Side-chain recognition between an antibody Fv and YloU

The target is the alkaline shock family protein YloU from Actinomycetes, possibly a single domain of it. Every structure and every change in binding described here is a prediction, and none has been measured.

Target sequence: MTSAATELAGVTARPEATELPGATTIDERVVRRIAARAATEVAGVEPDVRVRAEVVGTGATLHVRLPVRYPSPVARVTDACRAHLIARTEALTGLTVPRVDIEVSAMVPEPPERRVR

Starting design: VH: QVQLKQSGPGLVQPSQSLSITCTVSGFSLSDYEMHWVRQSPGKGLEWLGVILEIGYALYNTPFTSRLSINKDNSKSQVFFKMNSLQSNDTAIYYCAREVLGHGIYFDYWGQGTLVTVSA VL: DILLTQSPVILSVSPGERVSFSCRASQSIGSSLHWYQQRTNGSPRLLIKYANQLESGIPSRFSGSGSGTDFTLSINSVESEDIADYYCQQSYRAPLTFGAGTKLELK

Folding the sequences together gives this model.
């Protein structure tokens, strides 16, 4: 079910250094990694983003556990995250992302500024 | 100073393989997606694929069966290999760096590798 | 696949004239359209990102406009160094695609 879904996007994924036999579909693990990286690019998102992906046909559904920096506006961060995850995933994979479910997993206080990253 | 320097052959016999190395400097290869694009008289600029910063490659579907993109972050090198070349594969092959952040567009390109597949 | 159609194939203008390059997408791509310059024997050079955002280091005589399906690159006063081919590229959905290009030549 999951592996058959990615063939139609005009893009085919293969792991680095390893050739998968008959691999003409996008691995759900790759979709998860693309989305997790994309989430960390959004202002107000803390590290340790967890993503699950389900690929069905040419579509992908994402389920995201999103740690958010306190006191960032949660609605703004989650809206930006949803938009960016959809845009990034669709642009790289050619899949459509009709659904992104976001759960705020933590509100993380910003550490003292002395060593800010 | 960002630089992408390509190696590779100029002349390839039909059915043989093409290998190009793109050596990068001025940035960490572990932080960026690297793309391959070729330019031919018949099809113009054509996107071939990408190697993601995490080391996983995505290919334009027509090339999936014969194209392999790999990298070595410690050597700052991206490797392009394409098998079973035919005359319509004659093109200039480029590596290109995807910008950080939002969007997929290429701020730096290699100098290109002209590949001619003899008839 | 999203097709990008560039017109005209060749633009011939005199130095100092304004010139415009057209790129039309086969479906709406929002603002996910980027422009490149390629001089003879050179590699593509990014000019405009996201339809209208000038890349750092690119002269201000270059500008971009459009959204959806119709996009325009403009040079408000052409200089001799602008002789090149110009390409559009979409990043709305893979596979990434390019237009066939417009050649700019001076009269």
């Amino acid at each position: 079910m999951t592996s058959a879904a990615t063939e139609l996007a005009g893009v085919t994924a293969r792991p680095e250094a390893t050739e998968l036999p008959g691999a003409t579909t996008i691995d759900e693990r790759v979709v998860r990694r693309i989305a997790a990286r994309a989430a960390t690019e959004v202002a107000g998102v803390e590290p340790d983003v967890r993503v699950r992906a389900e690929v069905v046909g040419t579509g992908a559904t994402l389920h995201v556990r999103l740690p958010v920096r306190y006191p960032s506006p949660v609605a703004r961060v989650t809206d930006a995250c949803r938009a960016h995850l959809i845009a990034r995933t669709e642009a790289l994979t050619g899949l459509t992302v009709p659904r992104v479910d976001i759960e705020v997993s933590a509100m993380v206080p910003e550490p003292p500024e002395r060593r800010v990253r | 100073q960002v630089q992408l320097k390509q190696s590779g052959p100029g002349l390839v016999q039909p059915s043989q393989s093409l290998s190009i190395t793109c050596t990068v400097s001025g940035f960490s290869l572990s932080d960026y997606e690297m793309h391959w694009v070729r330019q031919s008289p018949g099809k113009g600029l054509e996107w071939l694929g990408v190697i993601l910063e995490i080391g996983y490659a995505l290919y334009n579907t027509p090339f999936t069966s014969r194209l392999s993109i790999n990298k070595d972050n410690s050597k700052s090198q991206v490797f392009f290999k394409m098998n079973s070349l035919q005359s319509n594969d004659t093109a200039i092959y480029y590596c290109a760096r995807e910008v950080l952040g939002h969007g997929i567009y290429f701020d730096y390109w290699g100098q290109g590798t002209l590949v001619t597949v003899s008839a | 696949d999203i097709l990008l159609t560039q017109s005209p194939v060749i633009l011939s203008v005199s130095p100092g004239e304004r010139v415009s390059f057209s790129c039309r997408a086969s479906q709406s791509i929002g603002s996910s359209l980027h422009w490149y310059q390629q001089r003879t024997n050179g590699s593509p050079r990014l000019l405009i990102k996201y339809a209208n955002q000038l890349e750092s280091g690119i002269p201000s005589r270059f500008s971009g406009s459009g959204s959806g399906t119709d996009f325009t690159l403009s040079i408000n006063s052409v200089e001799s160094e602008d002789i090149a081919d110009y390409y559009c590229q979409q990043s709305y959905r893979a596979p990434l695609t390019f237009g066939a290009g417009t050649k700019l030549e001076l009269k």

Residues are numbered sequentially along each chain, not by an antibody numbering scheme. Binder residues carry the label VH or VL, and all others belong to the target.

The starting design sits against a helical surface that mixes hydrophobic and charged side chains. From CDR-H2, VH Leu52 lies against Ile34 and Leu92, VH Ile54 against Arg33, and VH Tyr56 against Val30. Salt bridges join VH Glu53 to Arg37, VH Glu33 and VH Glu98 to Arg88, and VL Arg93 to Glu90. CDR-H3 reaches His84, Ala91 and Leu92. The target's N-terminal stretch, from Gly10 to Arg14, runs along CDR-H2, the neighbouring VH framework and CDR-L3, held partly by backbone hydrogen bonds.

Each mutant is made from, and compared with, the best design so far, called the reference. At first this is the starting design.

Mutant 1. VL P95Y is predicted to be a large loss for binding. In the reference, VL Pro95 of CDR-L3 rests against the target's Gly10, whereas the tyrosine mutant cannot be placed on the target with confidence. Proline restricts the backbone and presents a compact ring, so the edit may both loosen the loop and crowd a close approach to the target's main chain.

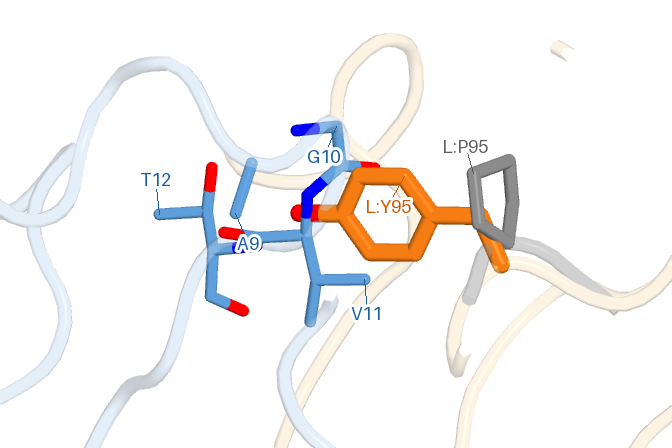
VL P95Y laid onto the reference pose near the target's Gly10 and Val11, with the old side chain in gray, the new one in orange and target residues in blue. Dashes in these pictures mark polar contacts in a single prediction; only those that persist from model to model count as bonds in the text.

Mutant 2. All told, the VL A94L mutant is expected to bind the target far more weakly. VL Ala94, also in CDR-L3, touches Val11 and forms a backbone-to-backbone hydrogen bond with Ala91. With leucine, no reliable binding geometry emerges. Such a bond requires the main chains to lie close together, and a larger side chain plausibly holds them apart.

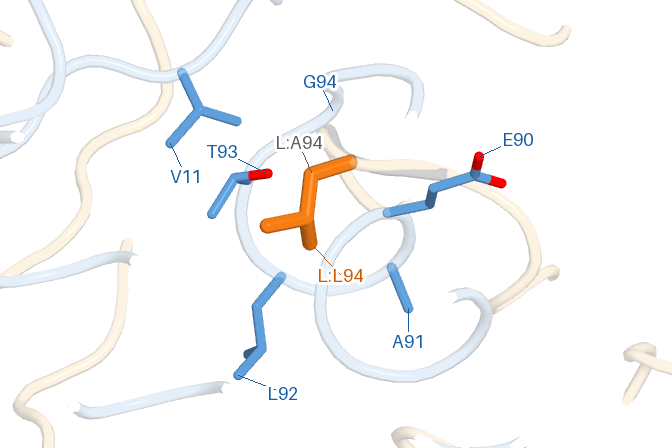
VL A94L laid onto the reference pose, with the target's Val11, Ala91 and Leu92 among the residues drawn.

Mutant 3. If the binder takes on VH L58R, its predicted engagement with the target is severely impaired. VH Leu58 of CDR-H2 nestles among Val11, Ala13 and Leu92, and the arginine mutant has no well-defined pose. The likely difficulty is that a long, charged side chain must shed water to enter a nonpolar site that offers no countercharge.

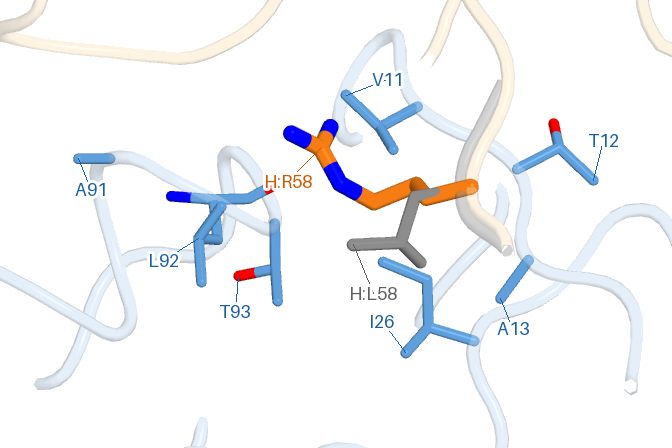
VH L58R laid onto the reference pose near the target's Val11, Ala13, Ile26 and Leu92.

Mutant 4. VL R93S amounts to a major loss in computed binding. VL Arg93 of CDR-L3 forms a salt bridge with Glu90 and lies against Gly94, while the serine mutant's position on the target is uncertain. Serine has neither the charge nor the reach of arginine, and this edit does not distinguish which matters more.

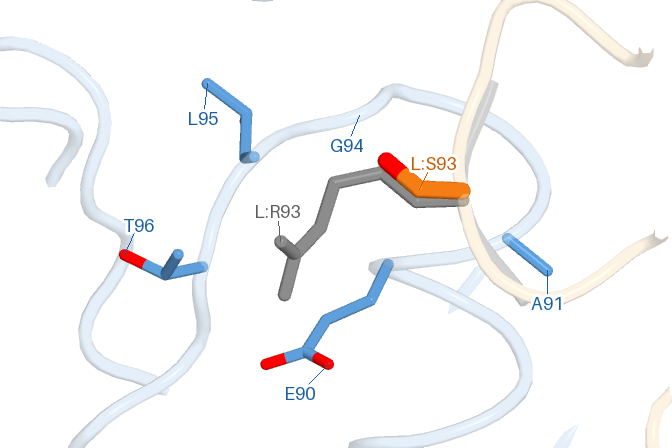
VL R93S laid onto the reference pose beside the target's Glu90 and Gly94.

Mutant 5. Overall, the VH L52P mutant is predicted to hold the target much less tightly. VH Leu52 spans Ile34 and Leu92, hydrophobic residues from separate helical segments, and no dependable pose is found once it becomes proline. The shorter side chain probably leaves that patch uncovered, and the ring may also distort CDR-H2.

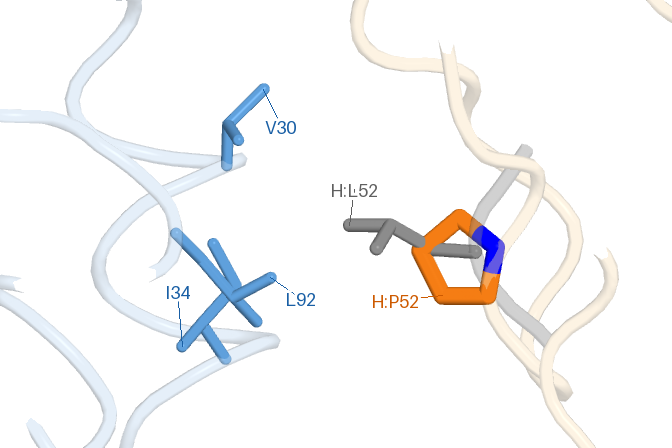
VH L52P near the target's Val30, Ile34 and Leu92.

Mutant 6. With VH L52S, engagement with the target is expected to be greatly weakened. The reference again has leucine against Ile34 and Leu92, and the mutant again lacks a trustworthy placement. Serine imposes none of proline's backbone constraints, so the simplest reading of both edits is that this site needs leucine's hydrophobic bulk.

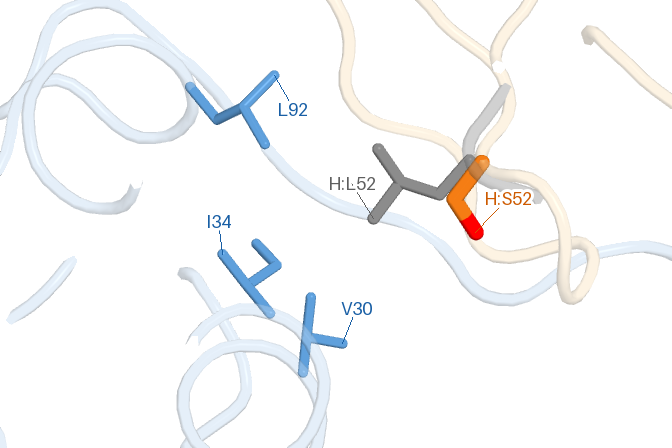
VH L52S laid onto the reference pose near the target's Val30, Ile34 and Leu92.

Mutant 7. VL P95T is modelled as a heavy loss for binding. Proline's contact with Gly10 gives way to a complex whose arrangement is unresolved. Threonine is close to proline in size, so crowding alone is unlikely to explain both this result and that for tyrosine. A role for proline in shaping CDR-L3, directly beside VL Ala94, fits both.

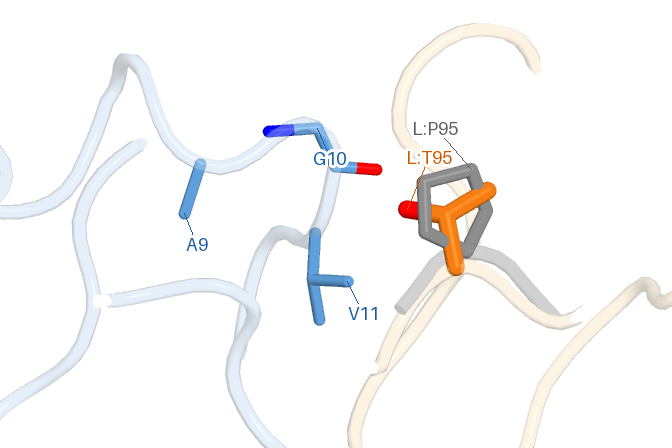
VL P95T laid onto the reference pose beside the target's Ala9, Gly10 and Val11.

Mutant 8. On balance, the VH H102P mutant is predicted to bind more weakly. VH His102 of CDR-H3 both leans against the target's His84 and hydrogen-bonds to it, whereas the proline mutant settles into no convincing pose. Proline has no polar side-chain group to replace the imidazole and may bend the loop as well. The predicted penalty is plain, though smaller than those above.

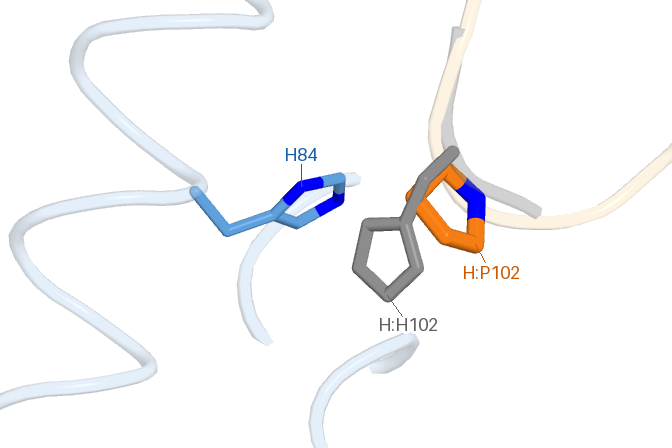
VH H102P beside the target's His84.

Mutant 9. If the binder carries VH G101Y, its computed engagement is sharply impaired. VH Gly101 of CDR-H3 only grazes Glu41, yet the tyrosine mutant cannot be positioned reliably. So faint a contact does not explain the result. Glycine may permit a backbone conformation that the loop needs, or there may be no room for an aromatic ring.

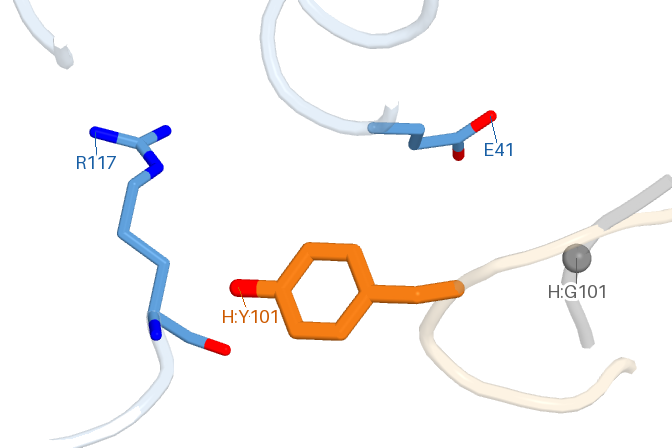
VH G101Y with the target's Glu41 and Arg117.

Mutant 10. VH I54F is predicted to be a large gain for binding. Isoleucine and phenylalanine at this CDR-H2 position both lie against the target's Arg33, so the contacts alone do not account for the difference. An aromatic ring offers arginine a broad, flat surface and the possibility of a cation–π interaction, which may help in this setting. The edit is carried forward in the new reference.

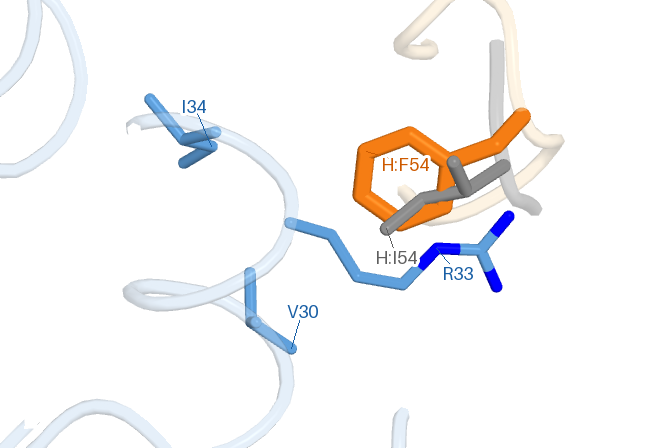
VH I54F near the target's Val30, Arg33 and Ile34.

Mutant 11. Taken as a whole, the VH Y56D mutant is expected to bind the target more strongly. Tyrosine at this CDR-H2 position rests on Val30. Aspartate keeps that contact and adds salt bridges to the target's Arg29 and Arg33. The pose shifts, and VH Phe54 now also reaches Ile34. Matching the positive charge on this helix is the likely source of the gain, perhaps helped by the added packing. This mutant becomes the reference, carrying VH I54F/Y56D.

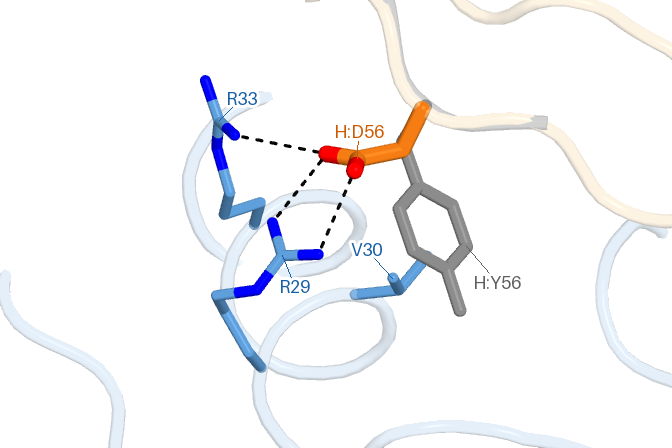
VH Y56D with the target's Arg29, Val30 and Arg33, the earlier binder laid onto the new pose.

Mutant 12. If the binder takes on VH E33N, its engagement with the target is predicted to be enhanced. VH Glu33 of CDR-H1 forms a salt bridge with Arg88, whereas asparagine only brushes Arg88 and Leu92. The pose shifts, and the backbone of VH Gly103 gains a hydrogen bond to Arg88. Because VH Glu98 also pairs with this arginine, another carboxylate may cost more to bury than it returns, while a shorter, neutral residue may let CDR-H3 settle closer. The reference now carries VH E33N/I54F/Y56D.

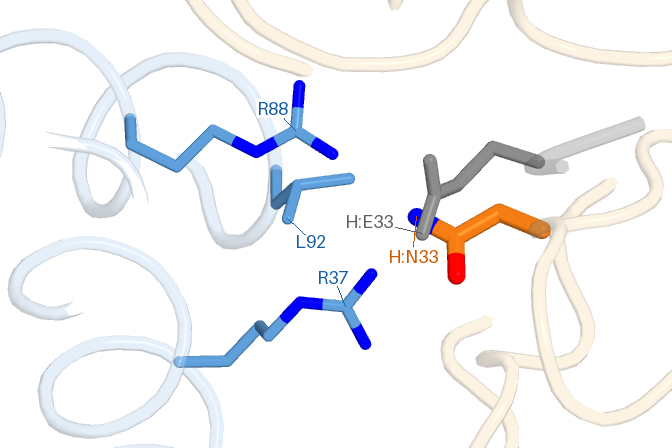
VH E33N near the target's Arg37, Arg88 and Leu92.

Mutant 13. VL S91D makes no appreciable difference to predicted binding. Serine and aspartate at this CDR-L3 position each make only glancing contact with the target's Ala91. The new charge finds no partner on the target, which is consistent with its lack of effect. The edit is not kept.

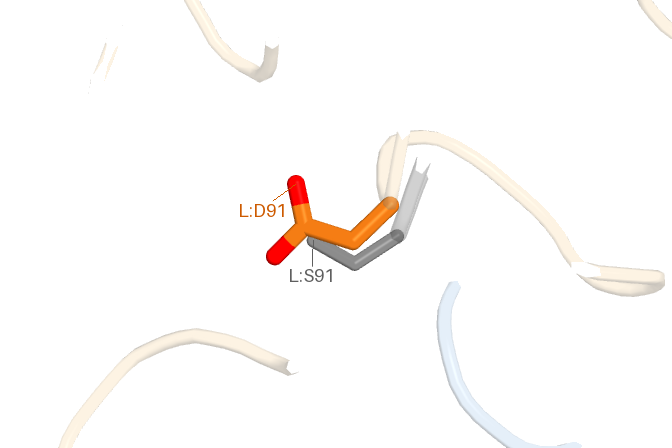
VL S91D, with no target residue close enough to be drawn.

Mutant 14. All told, the VH S30T mutant is computed to bind about as well as the reference. Neither serine nor threonine at this CDR-H1 position keeps in steady contact with the target. The pose shifts, but an extra methyl group away from the interface appears to offer nothing. The reference is unchanged.

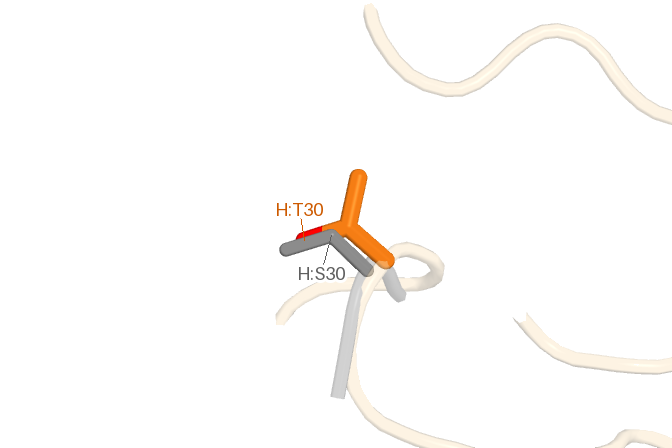
VH S30T, with no target residue near enough to appear.

Mutant 15. With the reversion VH F54I, predicted engagement is essentially preserved. Phenylalanine lies against the target's Arg33 and Ile34, whereas isoleucine lies against Arg33 and Arg37 and hydrogen-bonds to Arg33 through its backbone. The pose shifts, losing the salt bridge from VH Asp56 to Arg29 and the hydrogen bond from VH Gly103 to Arg88. These changes may roughly cancel. The large advantage of phenylalanine in mutant 10 thus appears to depend on context, since it is not seen once VH E33N/Y56D is present. The reference keeps phenylalanine.

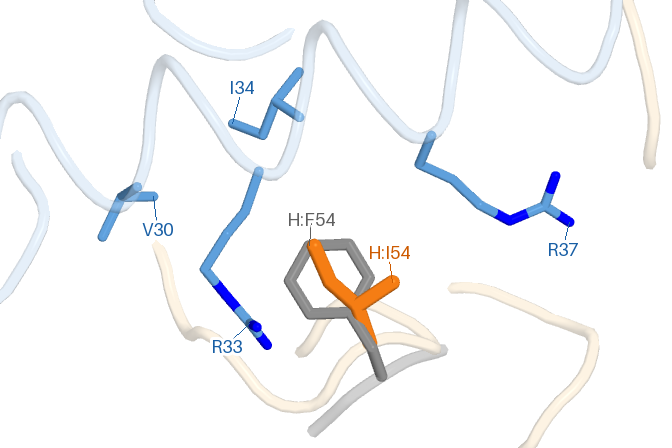
VH F54I near the target's Val30, Arg33, Ile34 and Arg37.

The best design overall is mutant 12, VH E33N/I54F/Y56D, which has a confidently modelled interface and is predicted to bind far better than the starting design.

Final design: VH: QVQLKQSGPGLVQPSQSLSITCTVSGFSLSDYNMHWVRQSPGKGLEWLGVILEFGDALYNTPFTSRLSINKDNSKSQVFFKMNSLQSNDTAIYYCAREVLGHGIYFDYWGQGTLVTVSA VL: DILLTQSPVILSVSPGERVSFSCRASQSIGSSLHWYQQRTNGSPRLLIKYANQLESGIPSRFSGSGSGTDFTLSINSVESEDIADYYCQQSYRAPLTFGAGTKLELK

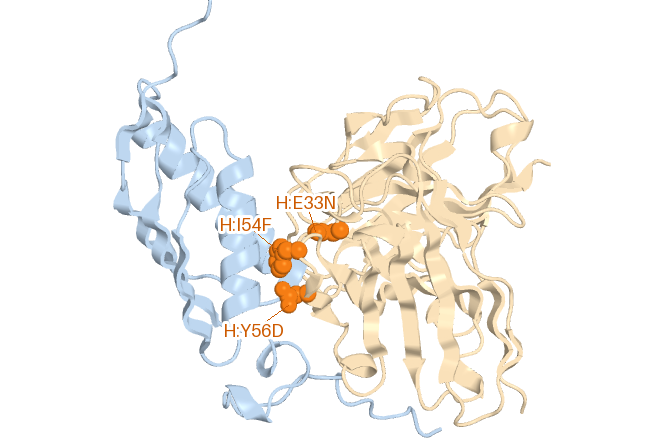
The whole final complex, with the target in pale blue, the binder in pale orange and the side chains that differ from the start as orange spheres.

The predictions favor a binder that covers this target's hydrophobic patch and places acidic groups at the arginines around it. In the final design, VH Leu52 covers Ile34 and Leu92, VH Leu58 meets Ile26 and Leu92, and VH Ile104 meets Ala91 and Leu92. VH position 54 is well served by a hydrophobic side chain against the target's Arg33, with phenylalanine preferred in the starting context and isoleucine comparable in the final one. VH Asp56 pairs with Arg29 and Arg33, VH Glu53 with Arg37, and VH Glu98 with Arg88. More charge is not always favored, since neutral asparagine does better than glutamate at VH position 33.

Around this core, the predictions favor keeping VH His102 against His84, small VL Ala94 close to Ala91 and Leu92, and VL Arg93 against Gly94. Neither the starting salt bridge to Glu90 nor the contacts with the target's N-terminal stretch feature in the final interface, so they are less certain guides, and the early losses were all computed in the starting design. Within that limit, the edits to avoid are those that shrink VH Leu52, put a positive charge at VH position 58, add bulk at VL Ala94 or VH Gly101, shorten VL Arg93, introduce proline at VH position 102, or replace VL Pro95.